User: The target is a DNA binding protein.

Target sequence: MKLFSVYDKKVMFFDSPFCVENDVQAARAFDQAVNDPRSTLSKYPADFALYYLGEYDSGTGAVMCSDIPRLRHEAMEFVRKSAVGEGHEVSEPTTTLPAAGAEE

Starting minibinder: GVLVRLSPRGRRHFRRLARAAGRPAEPDERAFEDPAVLERARAKYRQIVPQFDPDDQPILRRAIEDEASLRGVALAYVRLARQ

This is the structural model for those sequences.
């Protein structure tokens, strides 16, 4: 499985990591969060980016970190053309990604 | 600022976090003029407090919870990330 995190470029922090099978699933989860009006990502999409962190082996529980976080997507890549003029409500703090992003 | 009050180990850890986190970003001190950014920062700094030694934790926690000092913590973090 692959580990990812959303990076807040303004605060300079990685959010809790989440685990999915591949890059396509990660991109879809990120796209959904960017376009969820309850998420902070939708209100400030220019501030966030999706990074690849490494691999997780569910058979052994081993975490294989990449040498550095690797940029996959800027949140702005997924913004629909209406978002710039309609960026509004901030959702609850960063729990909108797949359940793997559940804080704890 | 808050860094002067932390132990040498606490200052080293704070610096390490800032430098690692700053690699993907272009640090921008003006970002913290926005109250929404400061609140996001406060939430994240709360998450790192437990990584510090017990004697440093109340110092850092006080600095991030006090409205007057929070911007100073954020500015220190950003400035270290540029280095």
């Amino acid at each position: 499985m692959k580990l990812f995190s959303v990076y807040d470029k303004k605060v300079m922090f990685f959010d809790s990591p989440f685990c999915v099978e591949n890059d396509v699933q990660a991109a879809r989860a990120f796209d959904q969060a960017v376009n969820d009006p309850r998420s902070t990502l939708s209100k400030y999409p220019a501030d966030f980016a999706l990074y690849y962190l490494g691999e997780y082996d569910s058979g052994t529980g081993a975490v294989m970190c990449s040498d550095i976080p690797r940029l996959r997507h800027e949140a702005m890549e997924f913004v629909r053309k209406s978002a710039v003029g309609e960026g509004h409500e901030v959702s609850e703090p960063t729990t909108t990604l797949p359940a793997a992003g559940a804080e704890e | 600022g808050v860094l002067v009050r932390l132990s040498p180990r606490g200052r080293r850890h704070f610096r390490r976090l800032a430098r690692a986190a700053g690699r993907p970003a272009e640090p921008d001190e003006r970002a913290f003029e926005d109250p929404a950014v400061l609140e996001r920062a406060r939430a994240k700094y709360r998450q790192i407090v437990p990584q510090f030694d017990p004697d440093d934790q109340p110092i850092l926690r006080r600095a991030i919870e006090d409205e007057a000092s929070l911007r100073g913590v954020a500015l220190a973090y950003v400035r270290l990330a540029r280095q």

Every verdict on binding is a prediction from a modelled interface, so structures and outcomes alike are computed, not measured.

What does P27A/R40E/A81L do? Binder P27 and A81 touch target M12, while binder R40, in helix 3, forms salt bridges with target D8 and D47 and lies against T40 and F48.

Model: Predicted binding is greatly reduced, and no reliable pose emerges. Glutamate facing two aspartates would probably be repelled, though the three edits cannot be separated.

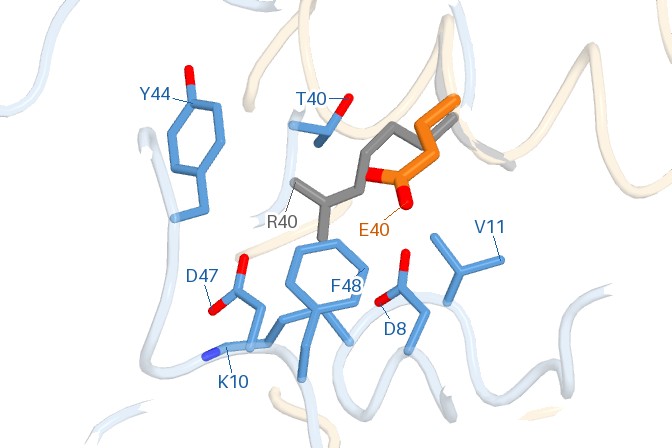
R40E is overlaid on the earlier pose, with the old side chain gray, the new one orange and target residues, including D8 and D47, blue. Throughout, dashed lines are the polar contacts of just the one model drawn; the text counts only contacts that most of the models share.

User: And R40L alone, at those same salt bridges?

Model: It ranks far worse and cannot be placed with confidence. Leucine offers a greasy surface but no charge, suggesting that this acidic patch needs a positive partner.

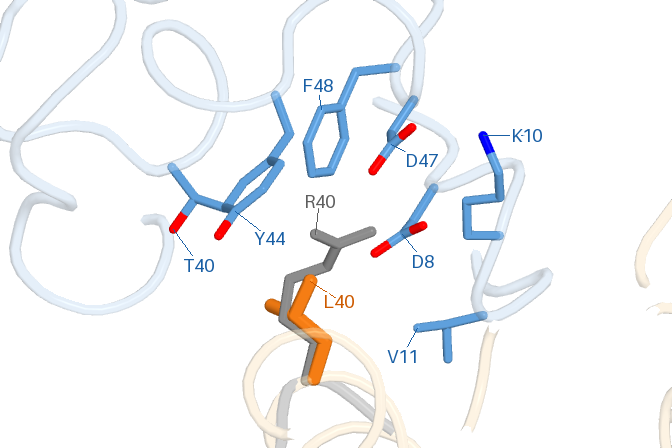
R40L is overlaid on the earlier pose near target D8, D47 and F48.

User: What about A74L, in helix 5, where alanine has no lasting target contact?

Model: Predicted binding is improved, making this the incumbent. Leucine only grazes target K10 and V11, but binder D28 and V37 now engage K10, and binder P24 gains a backbone hydrogen bond to target Y51. The added bulk may help indirectly by settling the binder.

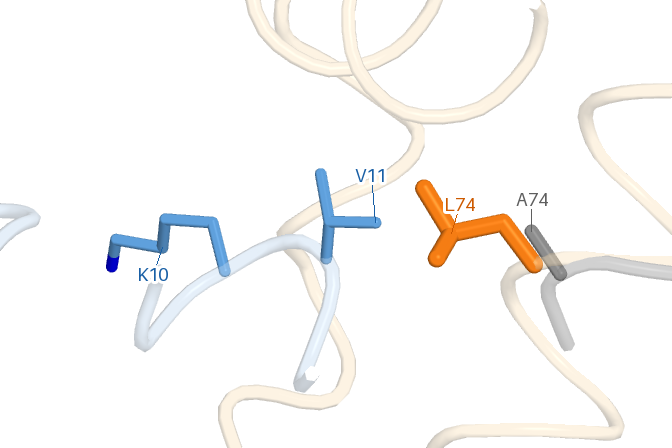
A74L is shown with target K10 and V11.

User: How does A31D fare? This helix 2 alanine rests against target K10.

Model: It ranks far worse. Aspartate forms a salt bridge with K10, but binder D28 loses its own, and contacts with target M12 and Y51 slip. The new charge pair may merely displace an existing one.

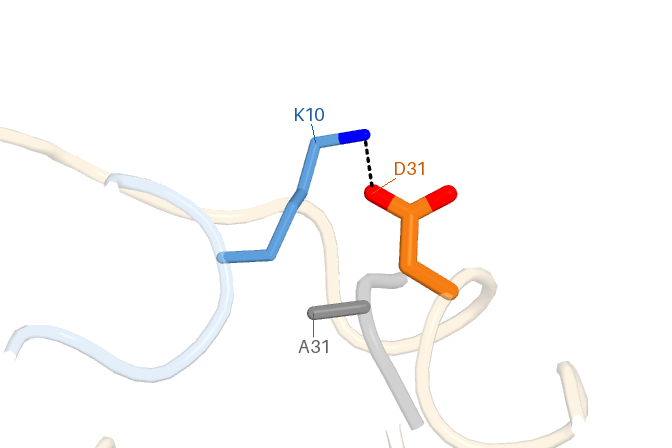
A31D is shown beside target K10.

User: Binder P24, in helix 1, touches target Y7, F14 and Y51. What does P24K do?

Model: Predicted binding is sharply reduced. Lysine keeps those neighbours and reaches target P69, but the backbone hydrogen bond to Y51 goes. A long, charged chain probably suits this aromatic patch less than a compact ring.

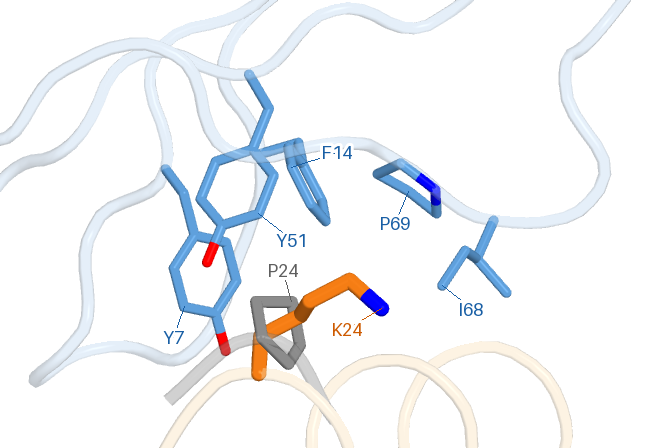
P24K is shown among target Y7, F14, Y51 and P69.

User: And P24N, against the same three rings?

Model: This also ranks far worse. Asparagine touches target Y7 and F14 but loses Y51, perhaps because a polar amide replaces proline's nonpolar surface poorly.

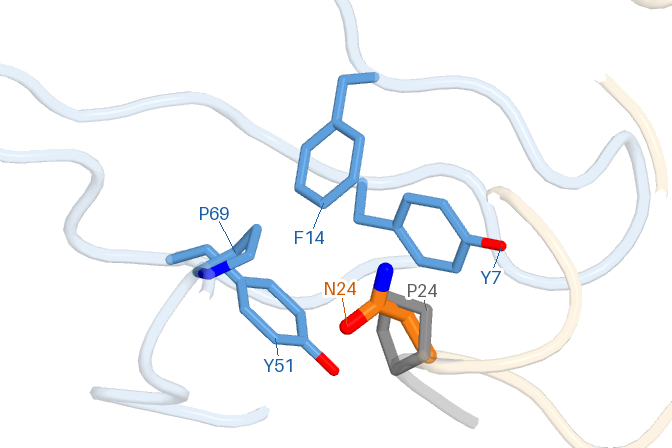
P24N is shown with target Y7, F14 and Y51.

User: What happens with A25D, at a loop position touching target K9?

Model: Predicted binding is much reduced. Aspartate touches target Y7 and K9 without forming a salt bridge, while binder A21 and P24 lose their backbone hydrogen bonds to the target. The edit seems to unsettle the adjoining backbone.

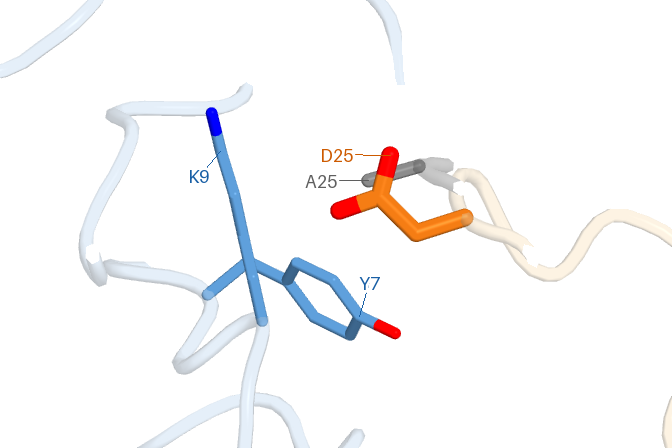
A25D is shown beside target Y7 and K9.

User: What of R40L with L74 present? The arginine still pairs with target D8 and D47.

Model: Again the design ranks far worse, with no dependable pose. Binder L74 apparently cannot make up for the missing charge.

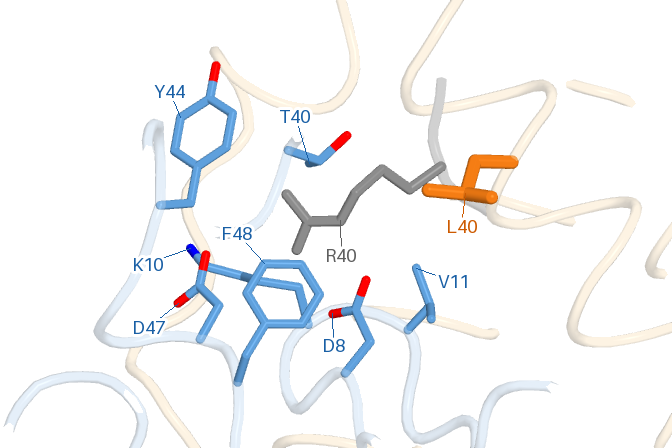
R40L is shown near target D8, D47 and F48.

User: How about P27V/A36P/L74A? Binder P27, in the loop, touches target M12, binder A36 in helix 3 meets target Y44, and binder L74 grazes target K10 and V11.

Model: Predicted binding is greatly reduced. Valine and proline keep the old partners, alanine has none, and the pose shifts, drawing binder P24 off target Y7 and F14. Undoing A74L plausibly contributes, but its share is unknown.

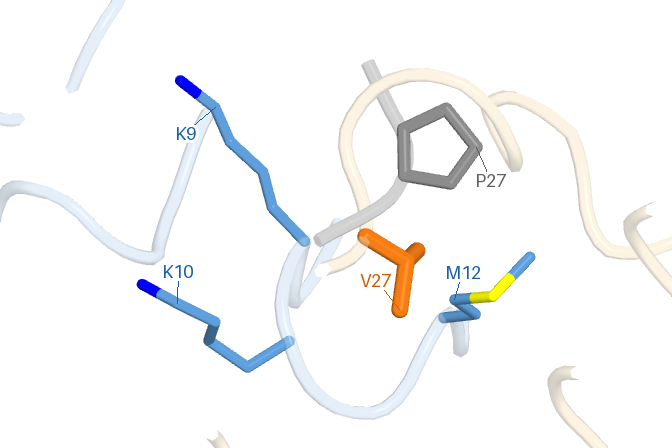
P27V is shown with target K9, K10 and M12.

User: Binder K44, in helix 3, lies against target V11 and F13. What does K44Q give?

Model: A design that ranks far worse. Glutamine keeps both contacts, but hydrogen bonds to target Y51 and M12 vanish elsewhere. The charge may matter, since this lysine pairs with target D15 in the starting design.

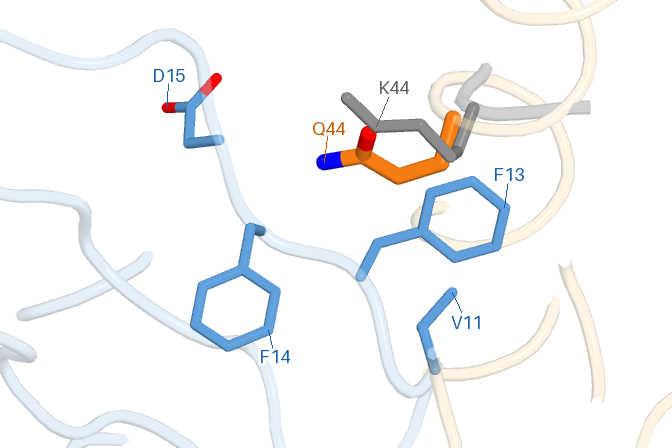
K44Q is shown with target V11, F13 and D15.

User: And R46L, at a helix 3 position with no stable target contact?

Model: Predicted binding is strongly reduced. Leucine makes no steady contact either, yet binder Y45 and Y77 come away from target F13. The effect looks indirect, and the contacts do not reveal its cause.

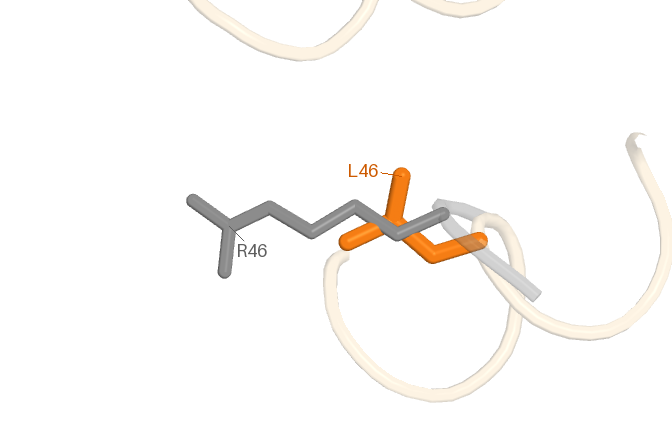
R46L is shown with no target residue close enough to draw.

User: What about P27A/A31S/A43V? The old residues touch target M12, K10 and, faintly, E104, respectively.

Model: It ranks far worse. Binder A27 touches target K10 and M12, the serine only brushes K10, and the valine has no steady partner. Binder P24 also loses target F14 and Y51, so the edits together may loosen the loop region.

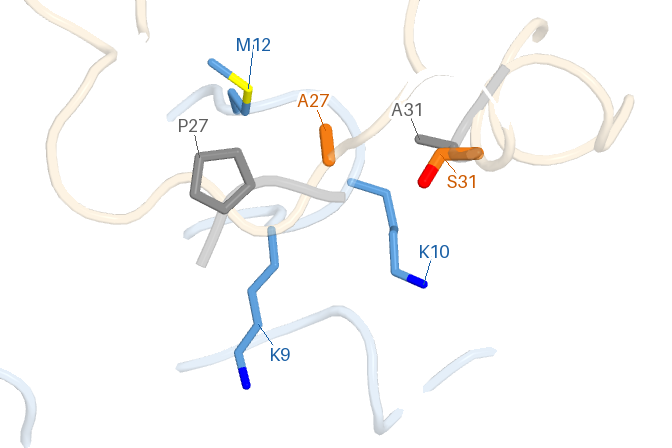
P27A and A31S are shown with target K9, K10 and M12.

User: How does E26L do? This loop glutamate has no consistent target contact.

Model: Predicted binding is improved, and E26L joins A74L in the incumbent. Leucine and binder F32 both reach target M12, and binder A25 gains a backbone hydrogen bond to target Y7. Enclosing the methionine in nonpolar side chains probably outweighs losses elsewhere, including binder D28's salt bridge.

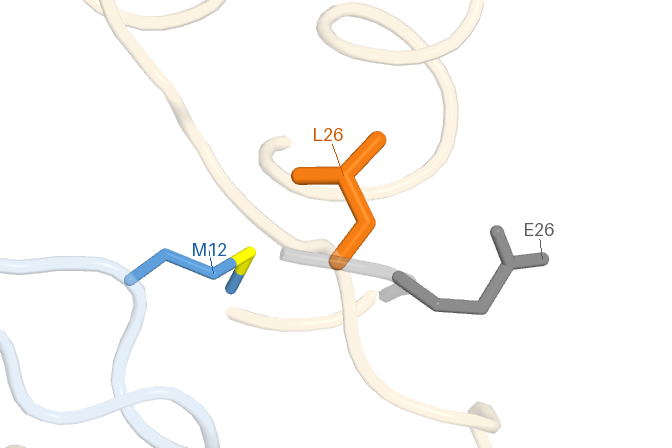
E26L is shown beside target M12.

User: What does P24A/D55E/L80A do? The proline touches target Y7, F14 and Y51, while the other two, in helices 4 and 5, lack steady target contacts.

Model: This design ranks worse. Alanine keeps all three aromatic neighbours, the other edited sites stay out of contact, and binder R23 gains target I68. These contacts do not explain the drop.

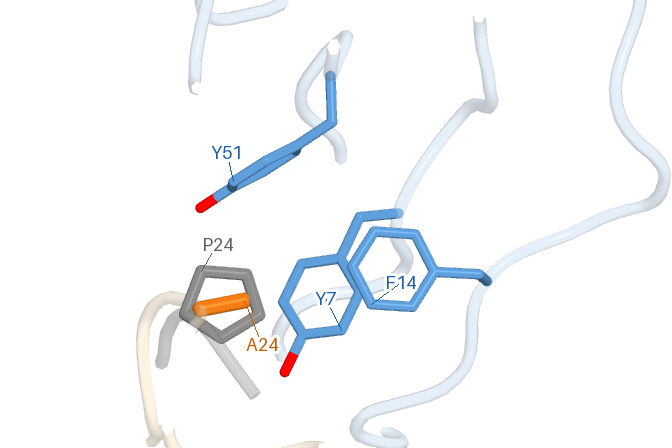
P24A is shown with target Y7, F14 and Y51.

User: And V37L/R40D/K44I, all in helix 3? The valine touches target K10, the arginine pairs with target D8 and D47, and the lysine now pairs with target D15.

Model: Predicted binding is severely reduced, leaving no trustworthy pose. Removing two positive charges and adding a negative one beside the target's aspartates is the likely cause, though no edit is isolated.

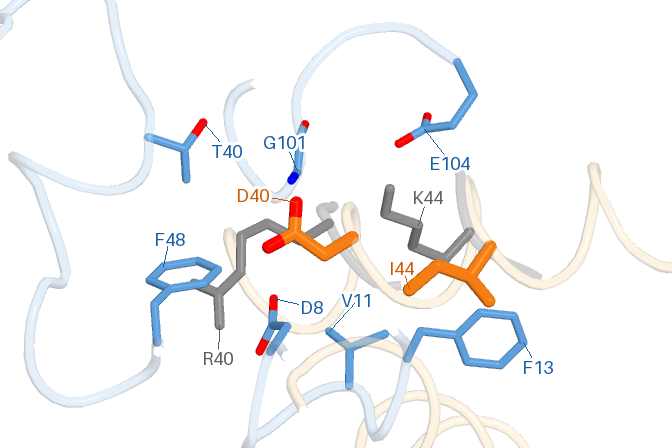
R40D and K44I are overlaid on the earlier pose near target D8, V11, F13 and F48.

User: What about P24A alone, at target Y7, F14 and Y51?

Model: It ranks worse, although alanine touches the same residues. Proline's rigidity or larger surface may help in this setting.

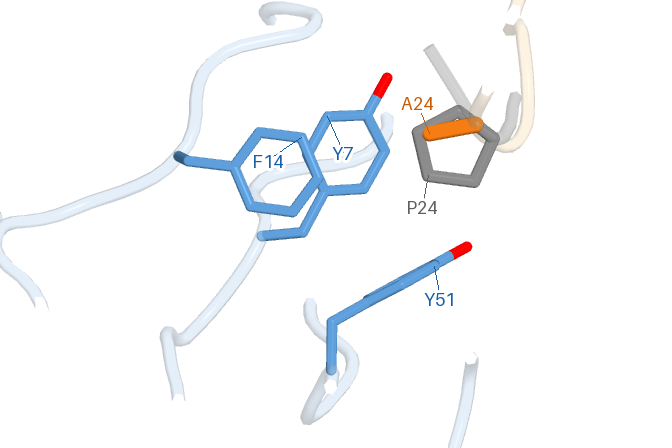
P24A is shown against target Y7, F14 and Y51.

User: How does R40A/A41V/L74Y fare? The arginine bridges target D8 and D47, the alanine touches target V11, and the leucine now skims target M12.

Model: It ranks far worse, with no credible placement. That fits every other replacement of binder R40, although the two bulkier residues could also interfere.

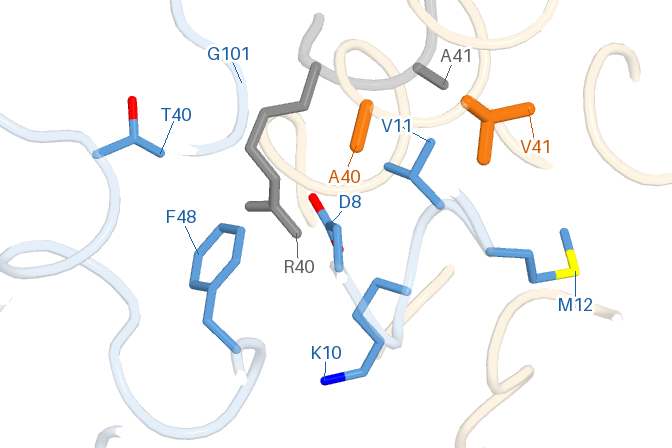
R40A and A41V are overlaid on the earlier pose near target D8, V11 and F48.

User: What happens with P24A/E33D/Y77L? The proline meets the aromatic patch, binder E33 in helix 2 has no steady partner, and binder Y77 in helix 5 touches target M12.

Model: Predicted binding is improved, and all three edits enter the incumbent. Alanine loses target F14 but hydrogen-bonds to Y51 through its backbone, leucine keeps M12, and aspartate stays out of contact. Binder Y45 gains a hydrogen bond to the target's M12 backbone, and binder K44 a salt bridge to target D8. Since P24A alone ranks worse, the gain seems to need one or both companions; perhaps the smaller leucine makes room for Y45.

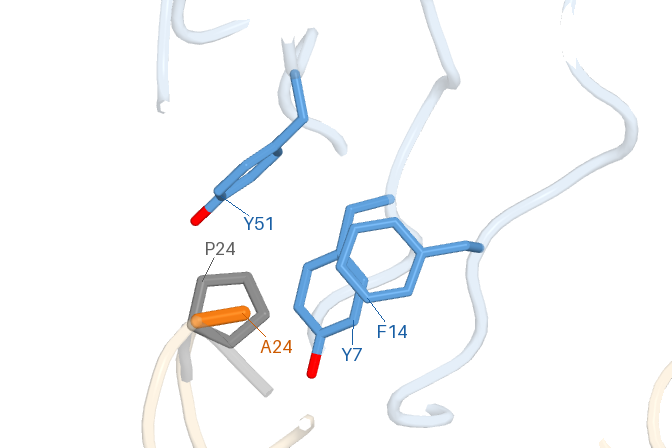
P24A is shown near target Y7, F14 and Y51.

User: And Y45F? This helix 3 tyrosine hydrogen-bonds to the backbone of target V11 and M12 and rests against V11 and F13.

Model: Predicted binding is reduced. Phenylalanine keeps only F13, and binder L26 loses target M12. As the edit removes just a hydroxyl, those hydrogen bonds probably help anchor the helix.

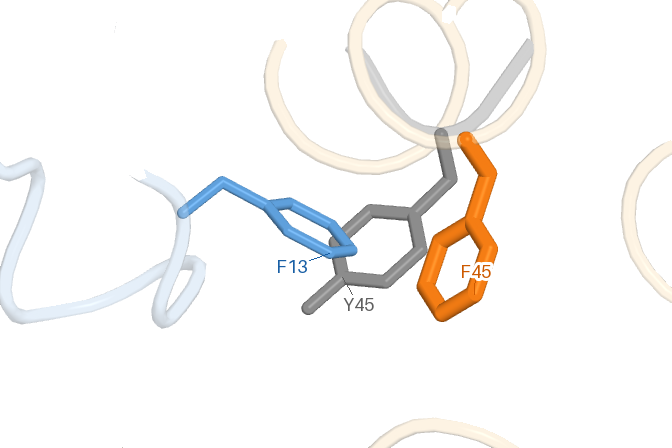
Y45F is shown beside target F13, with the old binder overlaid on the new pose.

User: Which design is best overall, and what does this target want?

Model: The incumbent, P24A/E26L/E33D/A74L/Y77L, ranks far better than the start and has a confidently predicted interface.

Its sequence: GVLVRLSPRGRRHFRRLARAAGRAALPDERAFDDPAVLERARAKYRQIVPQFDPDDQPILRRAIEDEASLRGVLLALVRLARQ

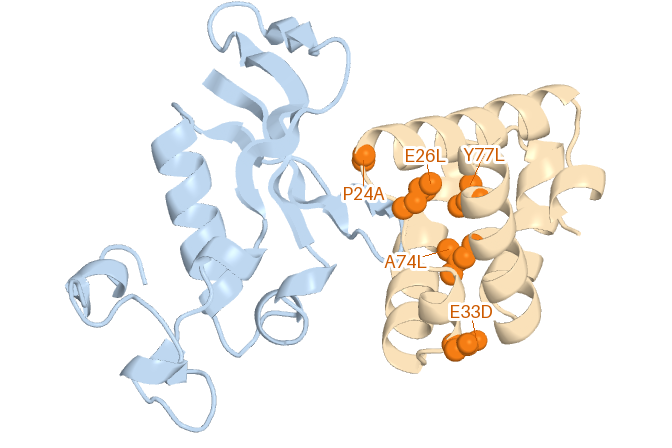
The final complex shows the target in pale blue and the binder in pale orange, with side chains changed from the start as orange spheres.

The predictions favor positive charge on helix 3: binder R40 facing target D8 and D47, and binder K44 facing target D8 and D15. They favor nonpolar side chains around target M12, supplied by binder A21, L26, P27, F32, L74, L77 and V78, and a tyrosine at binder position 45 whose hydroxyl reaches the target backbone. Near target Y7 and Y51, they prefer compact binder residues: alanine at 25, and at 24 proline or, alongside E33D/Y77L, alanine.

They disfavor removing the charge at binder positions 40 or 44, placing lysine or asparagine at 24, and putting aspartate at 25 or 31 despite the nearby target lysines. They also favor keeping binder R46 over leucine, even though it has no steady contact with the target.